Gripping the side of a helix is a problem of matching mixed chemistry: nonpolar side chains gain from being covered, while the charged and polar groups beside them need water or a new partner. The target here, a stress responsive alpha/beta barrel protein from Actinomycetes, offers a largely helical site where alanines, a proline and larger hydrophobic residues lie between arginines, next to a strand. The binder is a nanobody. All structures and binding effects described are computed estimates that only experiments could confirm.

Target sequence: MVTHTLVFAFPADMTDEDRAEFFREGSALVLGTGFAETYRHWPHVPLTDAVGQVLAPVFTPSAMAQVECRDFAAMRRLFAHPSLAAFVGRWQSRFPYQAVSVNTGPAQPE

Starting nanobody: QVQLVESGGGLVQPGRSLRLSCAASGYTGVPFVMAWYRQAPGKQRELVASISIEGETYYADSVKGRFTISRDNGKNTVYLQMNSLKPEDTAVYYCNVELGQYWGQGTQVTVSS

This is the structural model for those sequences.
Amino acid sequence: MVTHTLVFAFPADMTDEDRAEFFREGSALVLGTGFAETYRHWPHVPLTDAVGQVLAPVFTPSAMAQVECRDFAAMRRLFAHPSLAAFVGRWQSRFPYQAVSVNTGPAQPE
Amino acid sequence: QVQLVESGGGLVQPGRSLRLSCAASGYTGVPFVMAWYRQAPGKQRELVASISIEGETYYADSVKGRFTISRDNGKNTVYLQMNSLKPEDTAVYYCNVELGQYWGQGTQVTVSS
Repeated sequence: MVTHTLVFAFPADMTDEDRAEFFREGSALVLGTGFAETYRHWPHVPLTDAVGQVLAPVFTPSAMAQVECRDFAAMRRLFAHPSLAAFVGRWQSRFPYQAVSVNTGPAQPE
Repeated sequence: QVQLVESGGGLVQPGRSLRLSCAASGYTGVPFVMAWYRQAPGKQRELVASISIEGETYYADSVKGRFTISRDNGKNTVYLQMNSLKPEDTAVYYCNVELGQYWGQGTQVTVSS
């Protein structure tokens, strides 16, 4: 299994209801391709006590998603899928969100 | 520090051609997916064409047979050859890399007699 991890920064006017719609639609599309085994997402939980306020991030995270694929070949097919590209275009038109991602292989045993 | 620089837009008559290009600078490695989107006034941004690092392509139905996407991986550059242009192709065209992580500023294409 290989993992694609996304961290999102949603604009302030994207409500919790809009974010839920985004993840509902996104998970249905991703899983519907047949190239993803799982799709999970979580809201960011800020640790904003005394220490957290002195560390300014490059962007302010809102949520995380993780997609698991069988292998990197399936992940490449997922990334090339036109339905996912269309999803990105539609949601960027409504809410210009930021995202960063990382792709990882199986966890290192040692 | 990733910058996407689009070029090749302009005003042309119906039936004419334009070639858009977009260079990705400051990007580490070779982008896995590069794409062209467009947005007409009052409309949502729509996917026009995409191309993977291995050359797999997609085209919106409205442009199939008229537009060709290609890429030069050595230069991290994507191209859109637009033939047989129609007034309904009028839009701002945006370059995109990595499924929306990086966007260009857009280049205007206007098709009018």

Numbering is sequential along each chain and follows no antibody scheme. Initially, the binder's Phe32 and Val33, in the CDR1 loop, meet target Phe79. Its CDR2 Tyr58 rests on target Pro82, its CDR3 Leu99 covers target Phe79 and Ala85, and its Gln101 reaches target Val100 and Ser101. Framework residues extend the contact. Each round makes substitutions in the parent, meaning the best binder design so far.

Round 1 changes tyrosine 58 to arginine, and the variant is predicted to underperform the parent by a wide margin. No reliable complex emerges. The tyrosine ring lies against target Pro82, a favorable pairing that a flexible, charged side chain probably cannot reproduce.

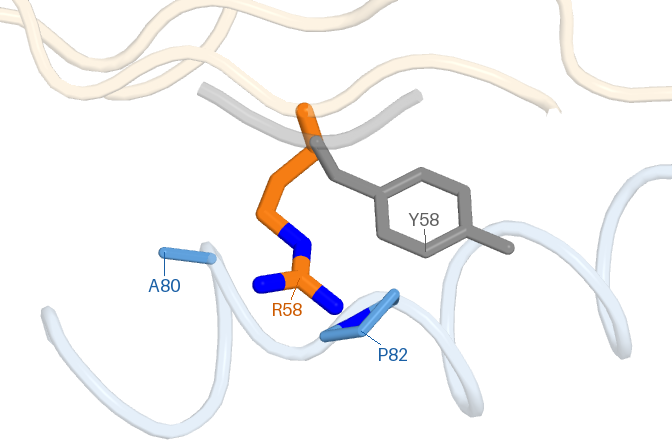
Tyrosine 58 to arginine near target Ala80 and Pro82, with the old side chain gray, the new one orange and target residues blue. These views use one predicted model apiece and draw its polar contacts as dashes; some don't hold up in repeat predictions, and the text doesn't count them.

In round 2, phenylalanine 32 to isoleucine, tyrosine 58 to phenylalanine and leucine 99 to isoleucine are thought to leave the nanobody less able to bind. Positions 32 and 58 keep their partners, while Ile99 holds target Phe79 and trades Ala85 for Leu84. Such similar contacts do not reveal which change is costly.

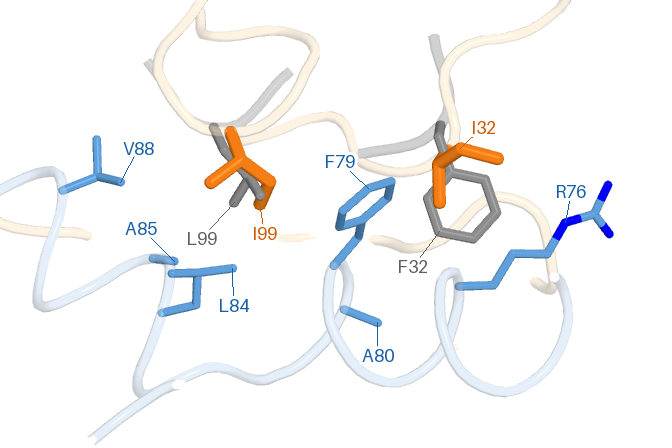
Leucine 99 and phenylalanine 32, each changed to isoleucine, with target Arg76, Phe79, Leu84 and Ala85.

In round 3, glutamate 54 to tyrosine with glutamine 101 to glycine sharply lowers predicted binding. The binder can no longer be placed with confidence. Its Glu54 only grazes target Arg76, but its Gln101 packs against and hydrogen-bonds to target Ser101. Removing that side chain may be the cause, though the new bulk at 54 could also contribute.

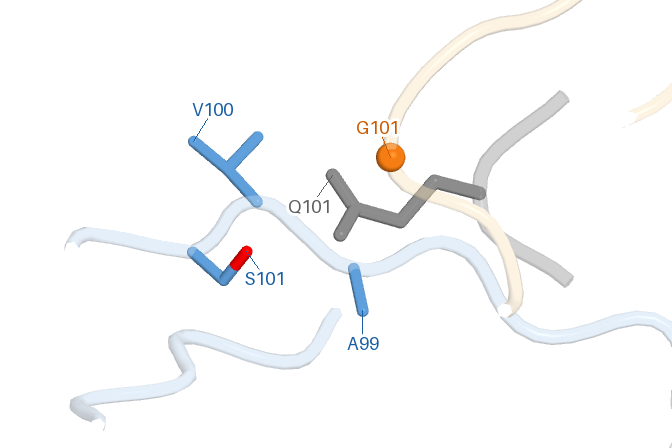
Glutamine 101 to glycine, with target Ala99, Val100 and Ser101.

Were the binder to take on serine 52 to isoleucine, as in round 4, the expected result would be improved binding. The CDR2 serine hardly reaches target Ala80, whereas isoleucine packs against it, plausibly burying its methyl group. Binder Glu54 also gains a salt bridge to target Arg76, although binder Val33 leaves target Phe79. This variant becomes the parent.

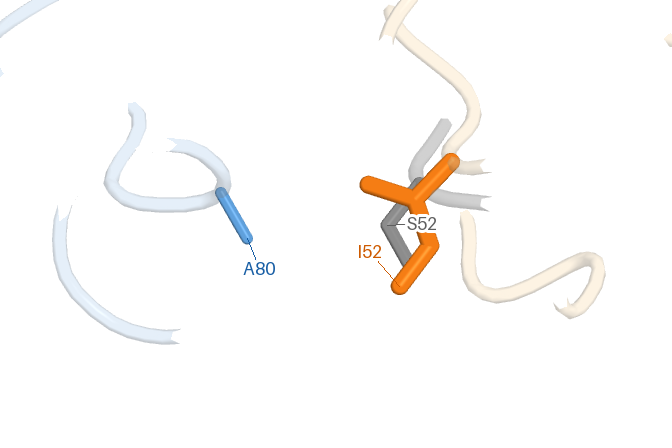
Serine 52 to isoleucine, beside target Ala80.

Round 5 combines phenylalanine 32 to tyrosine, isoleucine 52 to threonine and glycine 100 to leucine, a set predicted to outperform the parent. Tyr32 keeps target Arg76 and shifts from Phe79 to Ala80. Yet Thr52 only brushes target Ala80, Leu100 finds no lasting partner, and binder Glu54 loses its salt bridge. The gain may lie in the framework, where binder Gln44 moves to target Arg94 and binder Arg45 forms a backbone-to-backbone hydrogen bond with target Arg90. All three substitutions carry forward.

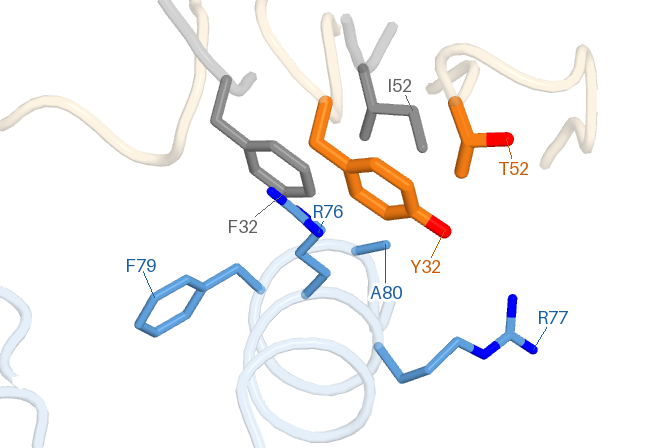
Phenylalanine 32 to tyrosine and isoleucine 52 to threonine, with target Arg76, Phe79 and Ala80.

In round 6, tyrosine 32 to phenylalanine with leucine 99 to isoleucine is thought to leave the nanobody far less able to bind. Phe32 returns to target Phe79, while Ile99 loses that residue and keeps target Leu84 and Ala85. The new framework contacts with target Arg90 and Arg94 disappear. Isoleucine branches closer to the backbone than leucine and may seat the binder differently.

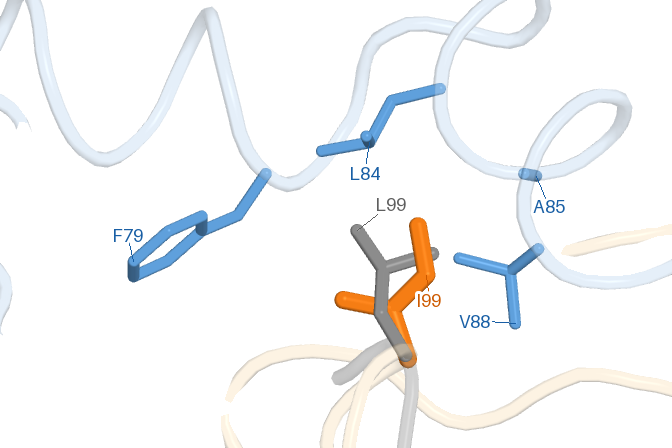
Leucine 99 to isoleucine, with target Phe79, Leu84, Ala85 and Val88.

In round 7, tyrosine 32 to phenylalanine, valine 33 to isoleucine and leucine 99 to isoleucine lower predicted binding. Phe32 again meets target Phe79, Ile33 keeps target Ala80, and Ile99 now sits on target Ala85 and Val88. Binder Leu100 picks up target His4, Phe79 and Leu84, but the same framework contacts are lost, and the extra packing apparently does not compensate.

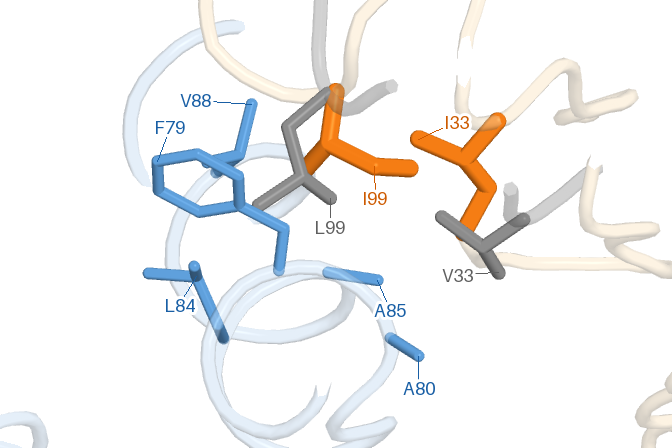
Leucine 99 and valine 33, each changed to isoleucine, with target Phe79, Ala80, Ala85 and Val88.

With round 8's tyrosine 32 to phenylalanine and tyrosine 58 to glutamate, the expected result is a large loss of binding. No convincing pose forms. As in round 1, a charge replaces the ring on target Pro82, which makes position 58 the likelier cause.

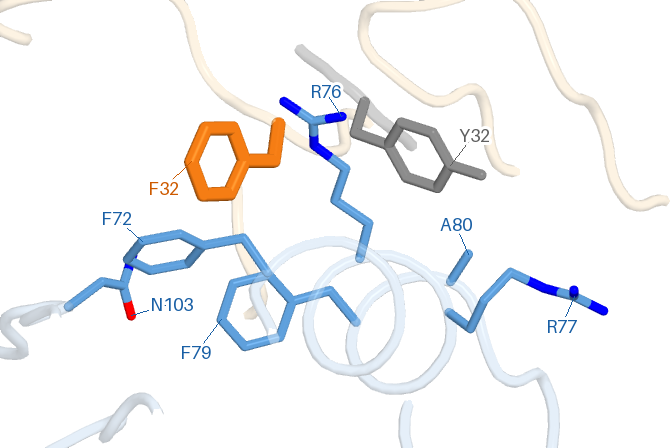
Tyrosine 32 to phenylalanine, with target Arg76, Arg77, Phe79 and Ala80.

Round 9 brings tyrosine 32 to valine, threonine 52 to glutamate and leucine 99 to aspartate, and its predicted standing is far below the parent's. The binding mode is uncertain. Besides losing the ring at 32, the variant puts a carboxylate where leucine covers target Phe79, Leu84 and Ala85, and shedding its water there would probably be costly.

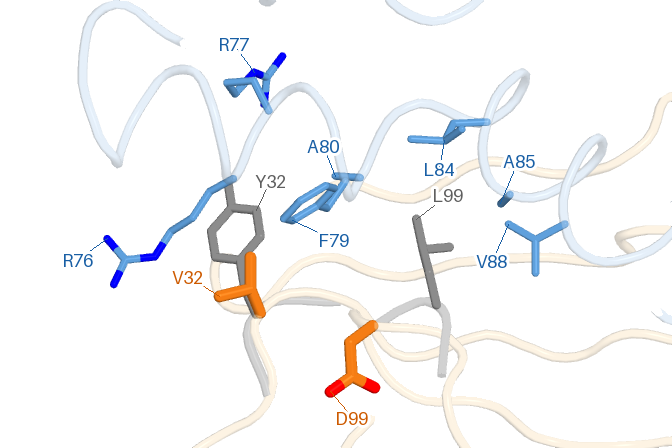
Leucine 99 to aspartate and tyrosine 32 to valine, laid onto the parent's pose, with target Arg76, Phe79, Leu84 and Ala85.

In round 10, valine 33 to histidine, tyrosine 58 to phenylalanine and leucine 99 to glutamate are expected to leave the nanobody much less able to bind. There is no dependable pose to inspect. An acid at 99 is again suspect, as is a polar ring where valine touches target Ala80.

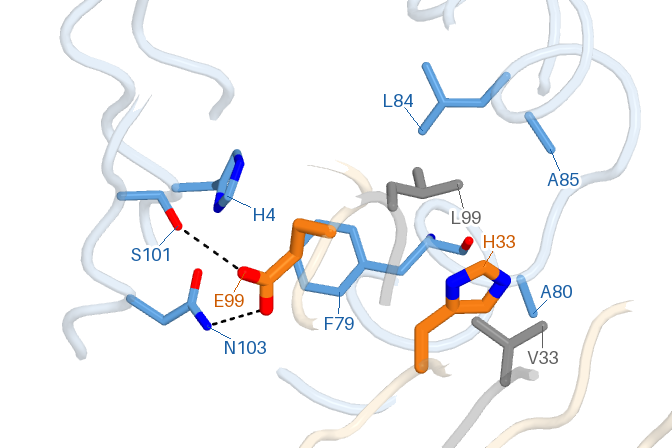
Leucine 99 to glutamate and valine 33 to histidine, with target Phe79, Ala80, Leu84 and Ala85.

In round 11, tyrosine 32 to arginine greatly lowers predicted binding. This substitution alone leaves the complex poorly defined. Tyrosine lies against target Arg76 and Ala80, so arginine would both remove a flat packing surface and bring positive charge near target Arg76 and Arg77, probably causing repulsion.

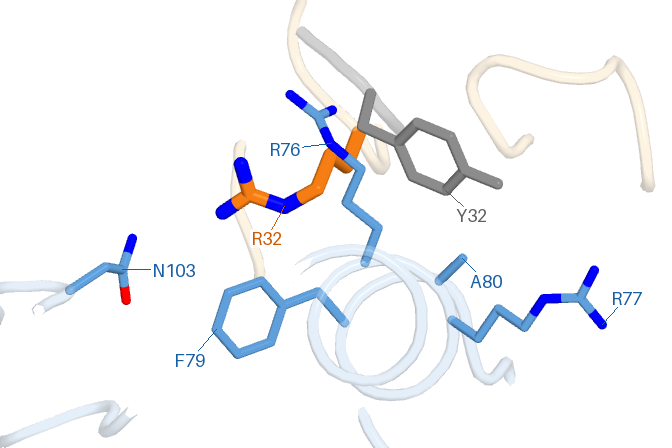
Tyrosine 32 to arginine, with target Arg76, Arg77, Phe79 and Ala80.

Were the binder to adopt round 12's glutamate 56 to arginine and tyrosine 58 to phenylalanine, modelled binding would fall steeply. The charge reversal removes a CDR2 salt bridge to target Arg77. Phe58 still covers target Pro82, but the framework lets go of target Ala86, Arg90 and Arg94. Repulsion and the missing hydroxyl are both possible causes.

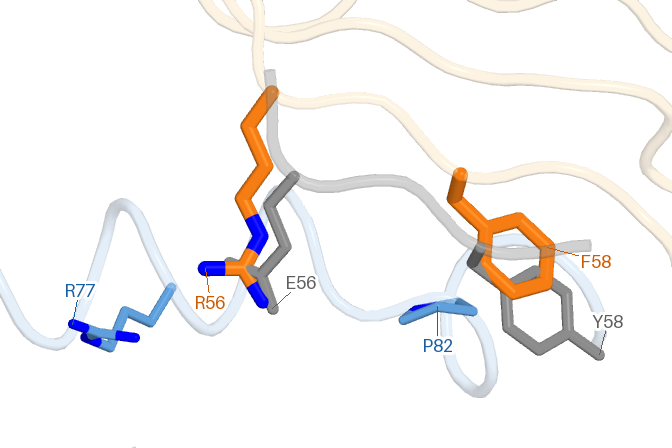
Tyrosine 58 to phenylalanine and glutamate 56 to arginine, with target Arg77 and Pro82.

Round 13 combines tyrosine 32 to tryptophan, leucine 99 to methionine and glutamine 101 to serine, and is predicted to roughly match the parent. Trp32 hydrogen-bonds to the backbone of target Arg76. Flexible, nonpolar Met99 keeps leucine's partners and adds target Val88. Ser101 gives up target Gln92 and Tyr97 for target Gln98 and a hydrogen bond to the Ala99 backbone. The exchanges seem to balance, and the parent stays.

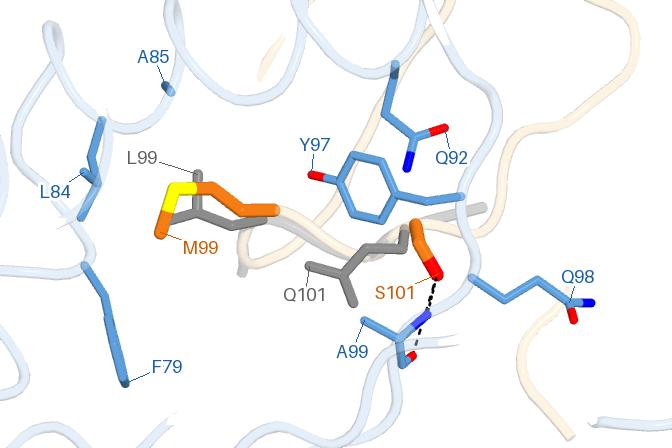
Glutamine 101 to serine and leucine 99 to methionine, with target Phe79, Leu84, Gln98 and Ala99.

In round 14, tyrosine 32 to valine with glutamine 101 to leucine is thought to leave the nanobody far less able to bind. No trustworthy arrangement appears. Valine may be too small to replace the ring against target Arg76, and leucine removes a polar group beside target Gln92, Tyr97 and Ala99.

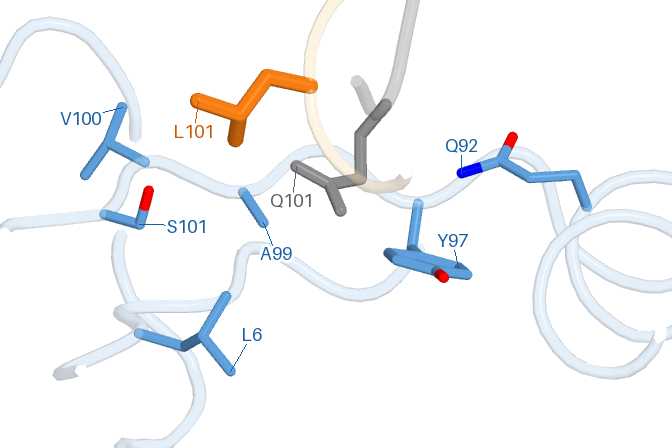
Glutamine 101 to leucine, with target Gln92, Tyr97 and Ala99.

In round 15, tyrosine 32 to tryptophan with glutamate 56 to aspartate keeps predicted binding about steady. Trp32 again bonds to the backbone of target Arg76, while the shorter Asp56 loses the salt bridge to target Arg77. Either that bridge matters little or tryptophan offsets its loss. The parent is retained.

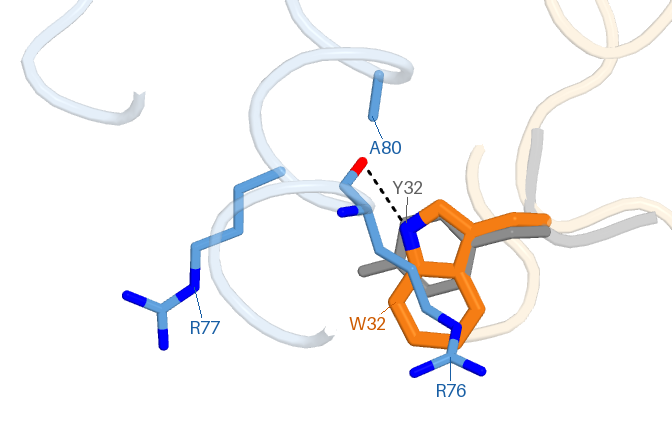
Tyrosine 32 to tryptophan, with target Arg76, Arg77 and Ala80.

With round 16's tyrosine 32 to tryptophan, leucine 99 to valine and glutamine 101 to arginine, the computed result is a large loss of binding. The binder finds no clear position. Since tryptophan is tolerated in other combinations, suspicion falls on the shorter side chain at 99 or the long, charged one facing the target's strand.

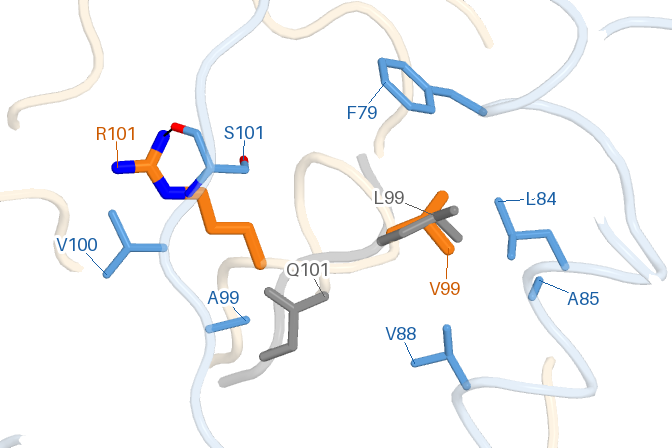
Leucine 99 to valine and glutamine 101 to arginine, with target Phe79, Leu84, Ala99 and Ser101.

Round 17 pairs tyrosine 32 to phenylalanine with leucine 100 to serine, and is predicted to outperform the parent. Phe32 now spans target Arg76, Phe79 and Ala80. Ser100 merely skims target Val88 and Gln92, but replaces a hydrophobic side chain that has no steady target partner. Binder Gln101 exchanges packing on target Gln92 and Tyr97 for a hydrogen bond to the target's Ala99 backbone, and binder Arg45 gains packing on target Ser93. Neither substitution can be credited alone, and both carry forward.

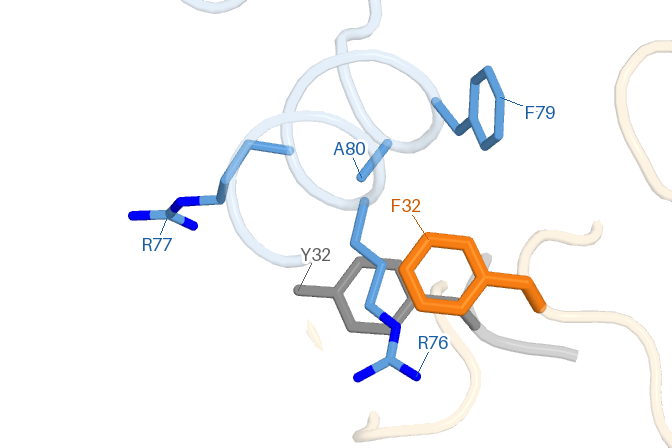
Tyrosine 32 to phenylalanine, with target Arg76, Phe79 and Ala80.

In round 18, phenylalanine 32 to proline, tyrosine 58 to glutamine and leucine 99 to valine are expected to leave the nanobody much less able to bind. Pro32 loses target Ala80, whose backbone Gln58 now hydrogen-bonds, and Val99 trades target Ala85 for Phe79 and Val88. These new contacts apparently cannot make up for losing two aromatic rings and the framework's contacts with target Arg90 and Arg94.

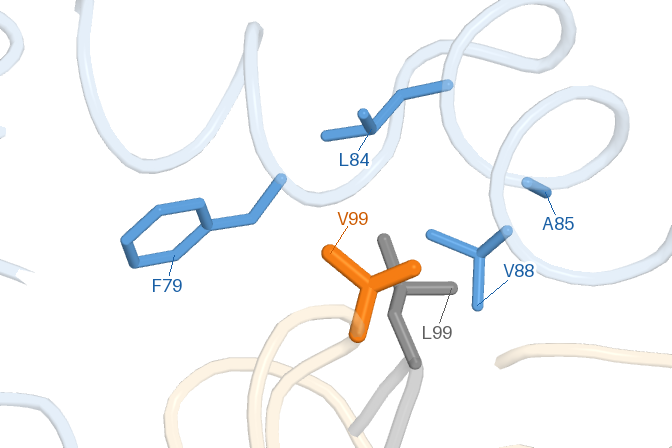
Leucine 99 to valine, with target Phe79, Leu84, Ala85 and Val88.

The best design is that of round 17, which has a confidently modelled interface and is predicted to bind far better than the start. Its net changes are just serine 52 to threonine and glycine 100 to serine. Neither residue is a main contact, so their benefit is probably indirect.

Final nanobody: QVQLVESGGGLVQPGRSLRLSCAASGYTGVPFVMAWYRQAPGKQRELVASITIEGETYYADSVKGRFTISRDNGKNTVYLQMNSLKPEDTAVYYCNVELSQYWGQGTQVTVSS

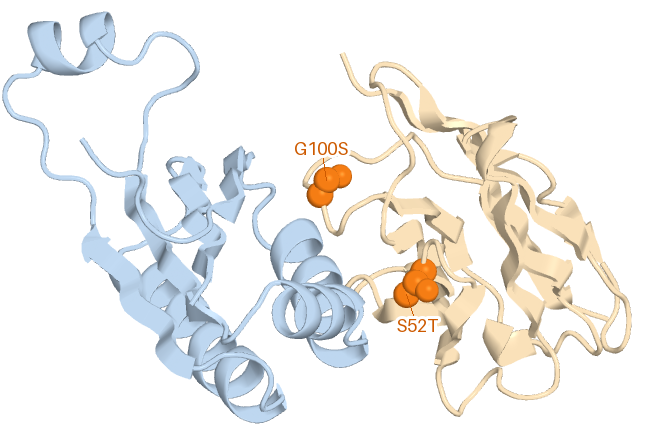
The final complex, with the target pale blue, the binder pale orange and side chains that differ from the start shown as orange spheres.

For this target, the predictions favor an aromatic ring at binder position 32 against target Arg76, whether phenylalanine, tyrosine or tryptophan, and tyrosine at 58 over target Pro82. They favor leucine, or perhaps methionine, at 99 over target Leu84 and Ala85, and a neutral hydrogen-bonding residue at 101 beside the strand. Small polar residues suit 52 and 100 in the best design, although larger nonpolar ones also appear in improved variants. The binder's framework residues Tyr37, Gln44, Arg45, Leu47 and Trp103 carry the rest of the interface, and losing their contacts with target Arg90 and Arg94 repeatedly accompanies weaker predicted binding. The predictions argue most directly against arginine at 32 or 58. On the less certain evidence of combined substitutions, they also discourage other nonaromatic residues at those positions, arginine at 56, acidic or beta-branched residues at 99, and glycine, leucine or arginine at 101.